Interface edits in a minibinder against AmsI

The target was AmsI, a probable low molecular weight protein-tyrosine-phosphatase from Erwinia amylovora. The site consisted mostly of loops, which presented hydrophobic side chains, charged groups and exposed backbone.

Target sequence: MINSILVVCIGNICRSPTGERLLKAALPERKIASAGLKAMVGGSADETASIVANEHGVSLQDHVAQQLTADMCRDSDLILVMEKKHIDLVCRINPSVRGKTMLFGHWINQQEIADPYKKSRDAFEAVYGVLENAAQKWVNALSR

Starting binder, a helical design of 64 residues: SKEALKLYKKLYLLFKKYYKYKAEGKSEKKINKVWSKILALRQIIYSDPEMLIGHIQYRNKMSQ

All structures and binding outcomes were computed, and none was measured. Each candidate was built from and compared with the reference, the best design up to that point.

1. The first edit was Q to F at position 57, in binder helix 3, where glutamine lay against target M1. The prediction showed essentially no change, and the starting design remained the reference. Phenylalanine met the same methionine, suggesting that a ring added little here.

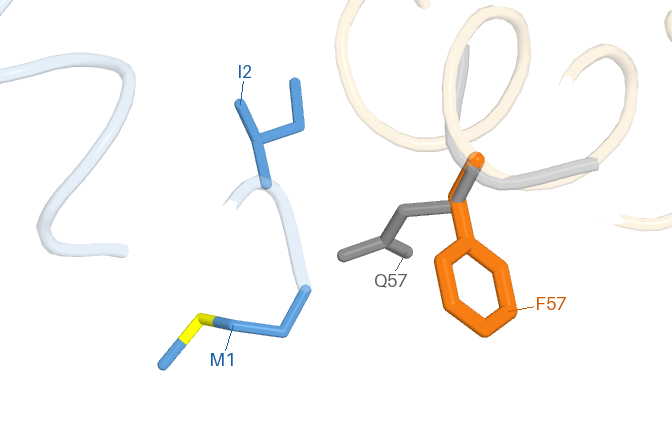
Q to F at position 57 beside target M1 and I2, with the old side chain gray, the new one orange and target residues blue. Throughout, dashed lines are the polar contacts of just the one model drawn; the discussion ignores those that don't recur across predictions.

2. This candidate combined W to Y at position 35, Y to W at 46 and I to R at 53. In helix 2, W35 had touched target R98, while Y46 packed against target M102 and H106 and hydrogen-bonded to the G99 backbone. In helix 3, I53 had touched target I2. With these edits, the binder was predicted to bind far less tightly, and they were dropped. It could not be placed reliably on the target, and no single edit could be blamed.

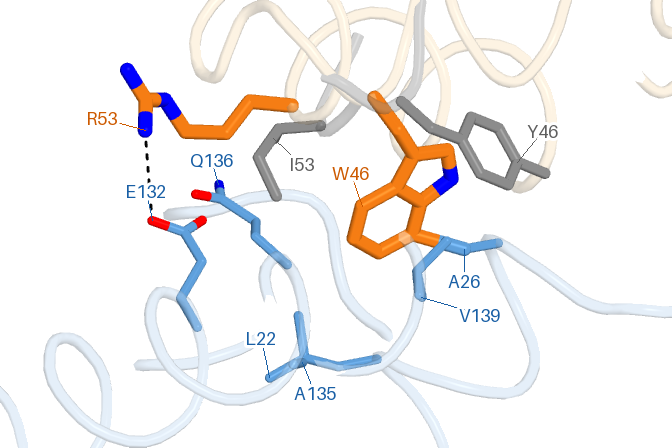
Y to W at position 46 and I to R at 53, with the old binder superposed on the new pose, near target L22, A26, E132, A135, Q136 and V139.

3. The edit L to Y at position 52 replaced a helix 3 leucine nestled among target M102, W107 and W138. Swapping in tyrosine was expected to give a much weaker binder, so leucine stayed. No dependable pose emerged. The larger, hydroxyl-bearing ring probably fitted poorly into this hydrophobic patch.

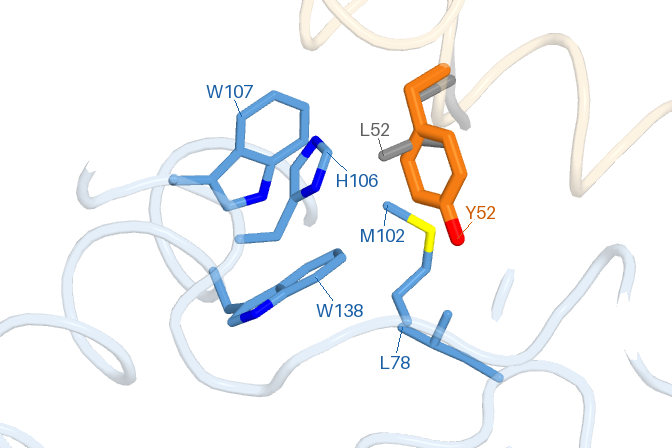
L to Y at position 52, with target L78, M102, H106, W107 and W138.

4. The edit Y to F at position 46 kept the ring that lay on target M102 and H106, without the hydroxyl that bonded to the G99 backbone. Against the reference, this was predicted to be a far poorer binder, and it was set aside. Its placement was uncertain. The hydroxyl may have helped to seat the ring in this design.

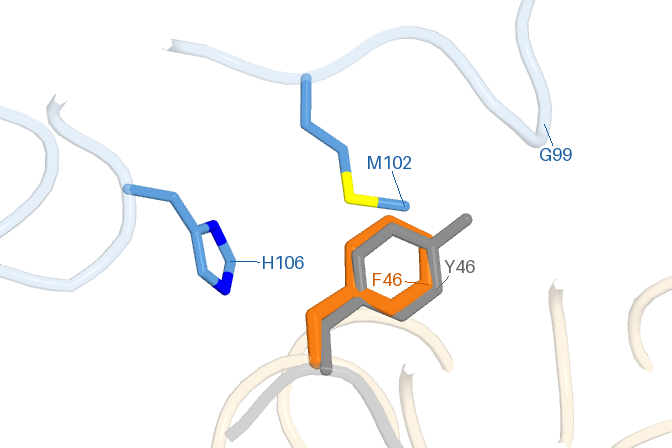
Y to F at position 46, with target G99, M102 and H106.

5. The edit F to Y at position 15 altered a helix 1 ring resting on target R98 and G99. As a result, computed affinity rose sharply, and this candidate became the reference. Tyrosine touched the same residues, while binder R59 lost its contact with target G99 and binder N60 its bond to the target D77 backbone. A more polar ring might suit the neighboring arginine, but the contacts did not explain the gain.

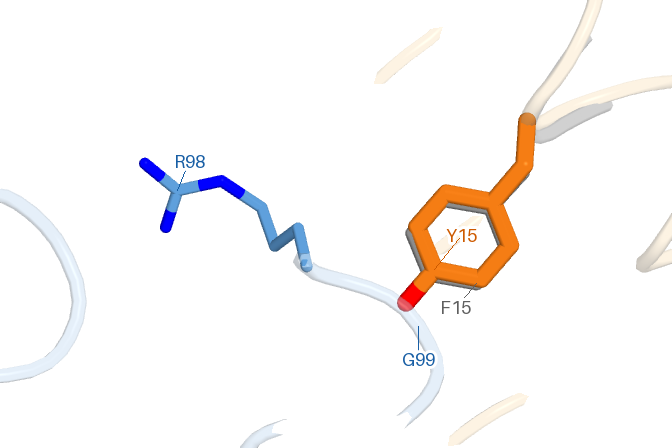
F to Y at position 15, with target R98 and G99.

6. Helix 3 received I to Y at position 53, Q to Y at 57 and R to Y at 59. Binder I53 had touched target I2, and binder Q57 target M1. Binder R59 had bonded to the target S96 backbone and lain against target K100. The prediction was a large improvement, and all three edits entered the reference. Y53 spread across target M1, I2, L142 and R144 and bonded to the I2 backbone, while Y57 stayed on M1. Y59 bonded to the backbone of target S96 and G99 and packed against G99 and K100. Broader packing and relief of charge repulsion with K100 were plausible causes, though neither was isolated.

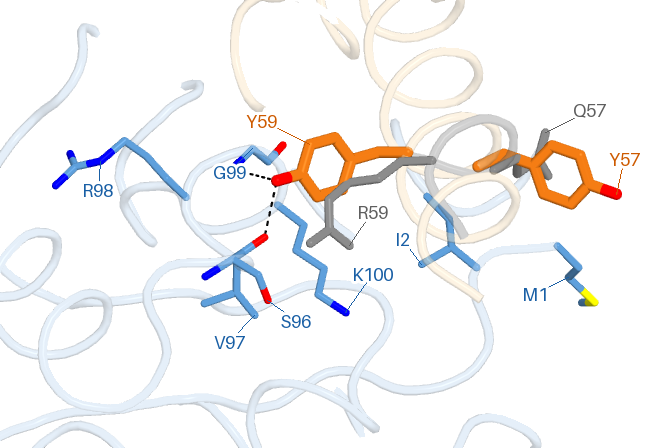
R to Y at position 59 and Q to Y at 57, with target M1, I2 and S96 through K100.

7. This candidate combined Y to Q at position 15, Y to F at 19 and Y to N at 46. On the target, the first tyrosine had touched R98 and G99, the second P95, and the third G99, M102 and H106. With these edits, modelled binding was far weaker, and the reference stood. The complex was too uncertain to assign contacts. Losing the rings at 15 and 46 may have removed important packing, but the effects were not separable.

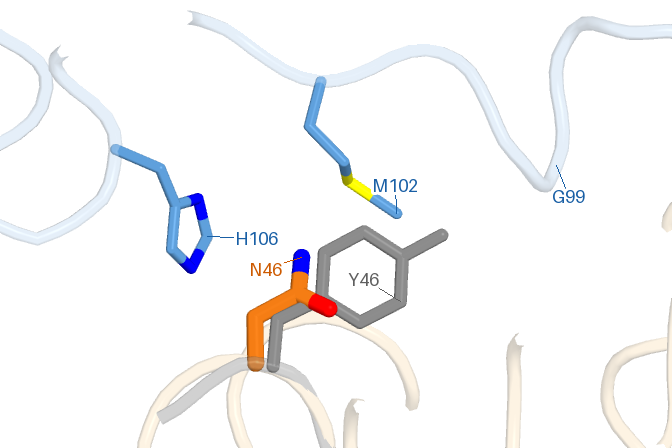
Y to N at position 46, with target G99, M102 and H106.

8. The edit I to L at position 56 reshaped a helix 3 side chain touching target I2 and M102. Swapping in leucine was predicted to leave an about equally good binder, so the reference was unchanged. Leucine also reached target L78 and K100, yet either aliphatic shape apparently sufficed.

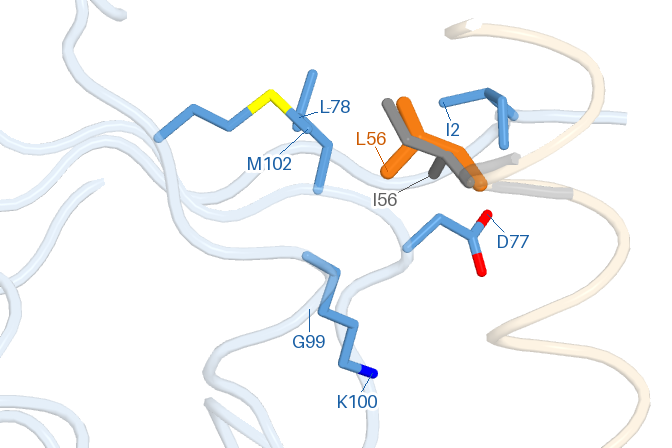
I to L at position 56, with target I2, L78, K100 and M102 among the residues drawn.

9. The edit Y to Q at position 57 restored the starting residue where tyrosine had lain on target M1. Against the reference, predicted binding was about the same, and tyrosine stayed. Glutamine only grazed target M1 and I2, suggesting that the gain in candidate 6 came from position 53, position 59 or both.

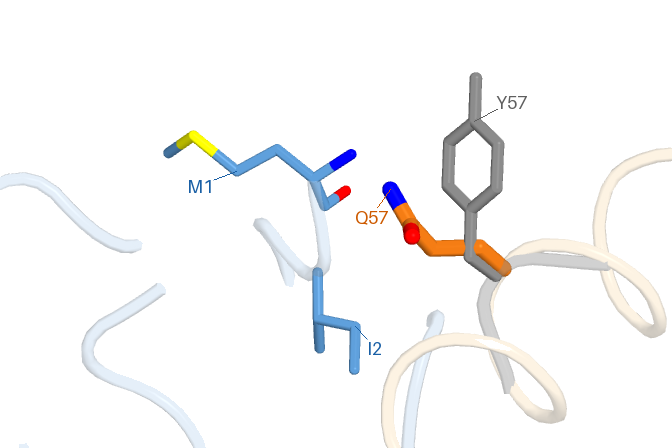
Y to Q at position 57, with target M1 and I2.

10. The edit Y to T at position 46 put a short, hydroxyl-bearing residue where tyrosine had engaged target G99, M102 and H106. Computed affinity decreased as a result, and the edit was not kept. Threonine still touched M102 and bonded to H106 through its own backbone, but lost the G99 bond and the H106 packing, probably for lack of reach. Binder R42 gained a bond to the target R98 backbone. Why threonine cost less than phenylalanine remained unclear.

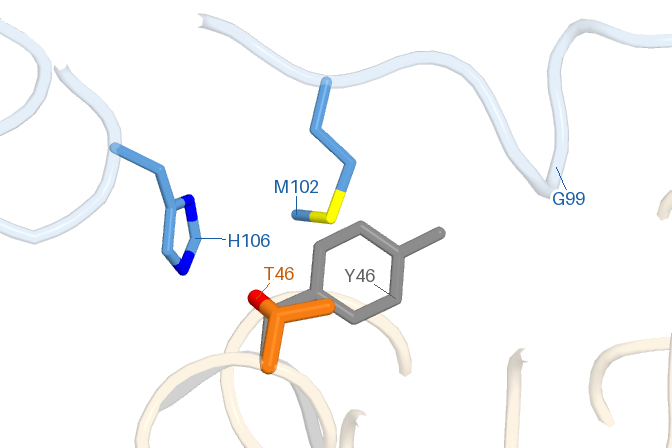
Y to T at position 46, with target G99, M102 and H106.

11. This candidate combined Y to H at position 15, Y to E at 18 and D to M at 48. Both helix 1 tyrosines had touched target R98, Y15 also met target G99, and the loop aspartate brushed target W107. The prediction was a large regression, and the reference stood. Binder H15 kept the same partners, E18 formed a salt bridge with target R98, and M48 remained peripheral. Binder K22 now lay near the like-charged R98. The salt bridge may not have repaid the loss of tyrosine packing, although no edit was tested alone.

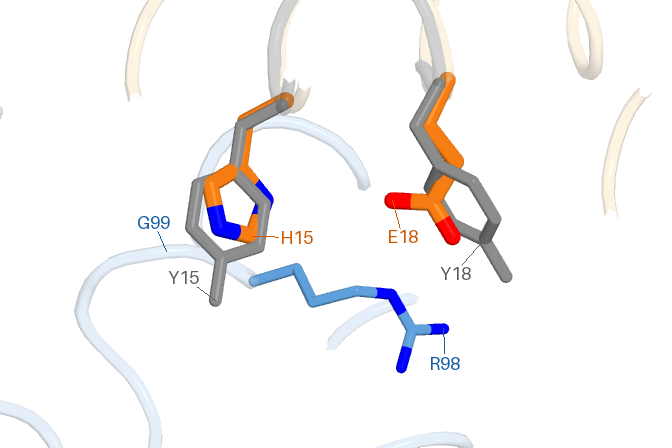
Y to H at position 15 and Y to E at 18, with target R98 and G99.

12. The edit Y to I at position 57 exchanged the ring on target M1 for a branched aliphatic group. With it, the modelled binder appeared to bind about as tightly, and the reference was retained. Isoleucine touched target I2 as well as M1, apparently to little effect.

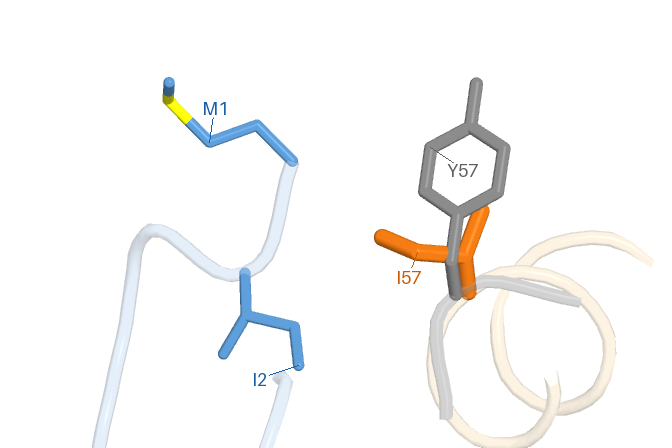
Y to I at position 57, with target M1 and I2.

13. The edit Y to K at position 57 placed a positive charge where the ring had met target M1. Swapping in lysine was expected to give a comparable binder, so tyrosine again stayed. Lysine scarcely reached M1, consistent with a position that contributed little.

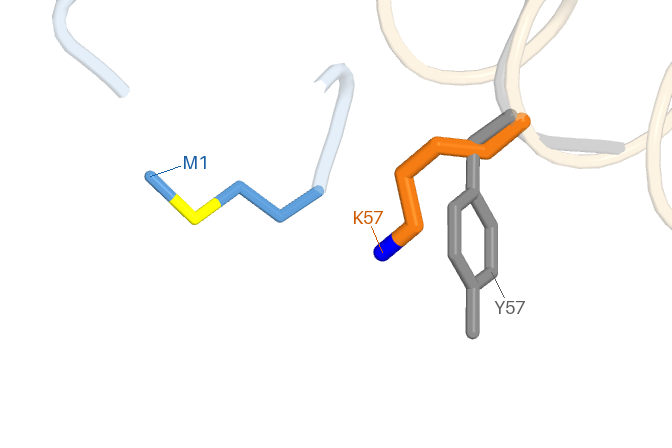
Y to K at position 57, with target M1.

14. This candidate combined Y to E at position 19, S to P at 47 and I to L at 56. Binder Y19 had rested on target P95, the loop serine had skimmed target W107, and I56 had touched target I2 and M102. Against the reference, it was predicted to be a better binder, and all three edits were kept. E19 retained the P95 contact and formed a salt bridge with target R98, P47 stayed peripheral, and L56 added target L78 and K100. Elsewhere, binder E50 paired with target R144, binder K22 approached R98, and binder Y46 lost its bond to target G99. Since leucine alone had been neutral, the E19 salt bridge or a stiffer loop from proline may have been responsible.

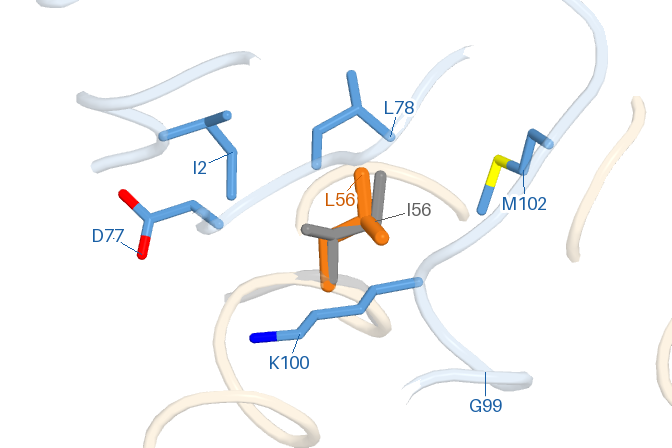
I to L at position 56, with target I2, D77, L78, G99, K100 and M102.

Candidate 14 was the best design overall and was predicted to bind far better than the start.

Final sequence: SKEALKLYKKLYLLYKKYEKYKAEGKSEKKINKVWSKILALRQIIYPDPEMLYGHLYYYNKMSQ

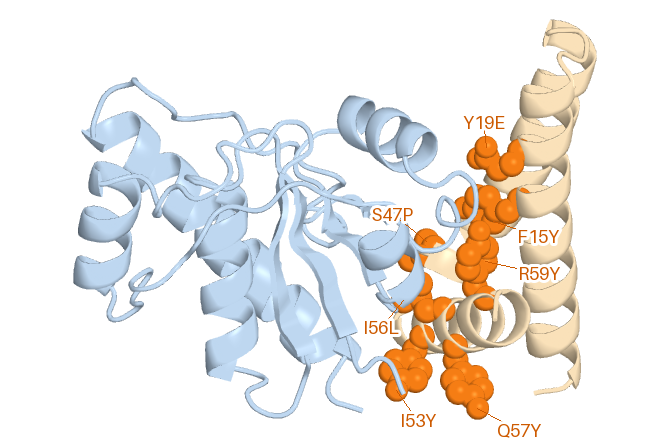
The final complex, with the target pale blue, the binder pale orange and side chains that differ from the start as orange spheres.

The predictions favored aliphatic side chains on the target's hydrophobic patch: leucine at binder position 52 against target M102, W107 and W138, and leucine or isoleucine at 56. They favored tyrosine over phenylalanine at both 15 and 46, beside target G99, although the hydroxyl bond from 46 was absent in the final model. Tyrosines at 53 and 59, which combined packing with bonds to the target backbone, and glutamate at 19, facing target R98, were supported only as parts of combined edits, as was proline at 47. Position 57 tolerated aromatic, aliphatic, polar and positively charged residues. The predictions argued against tyrosine at 52, every tested replacement of tyrosine at 46 and, more tentatively, a positive charge at 59 beside target K100.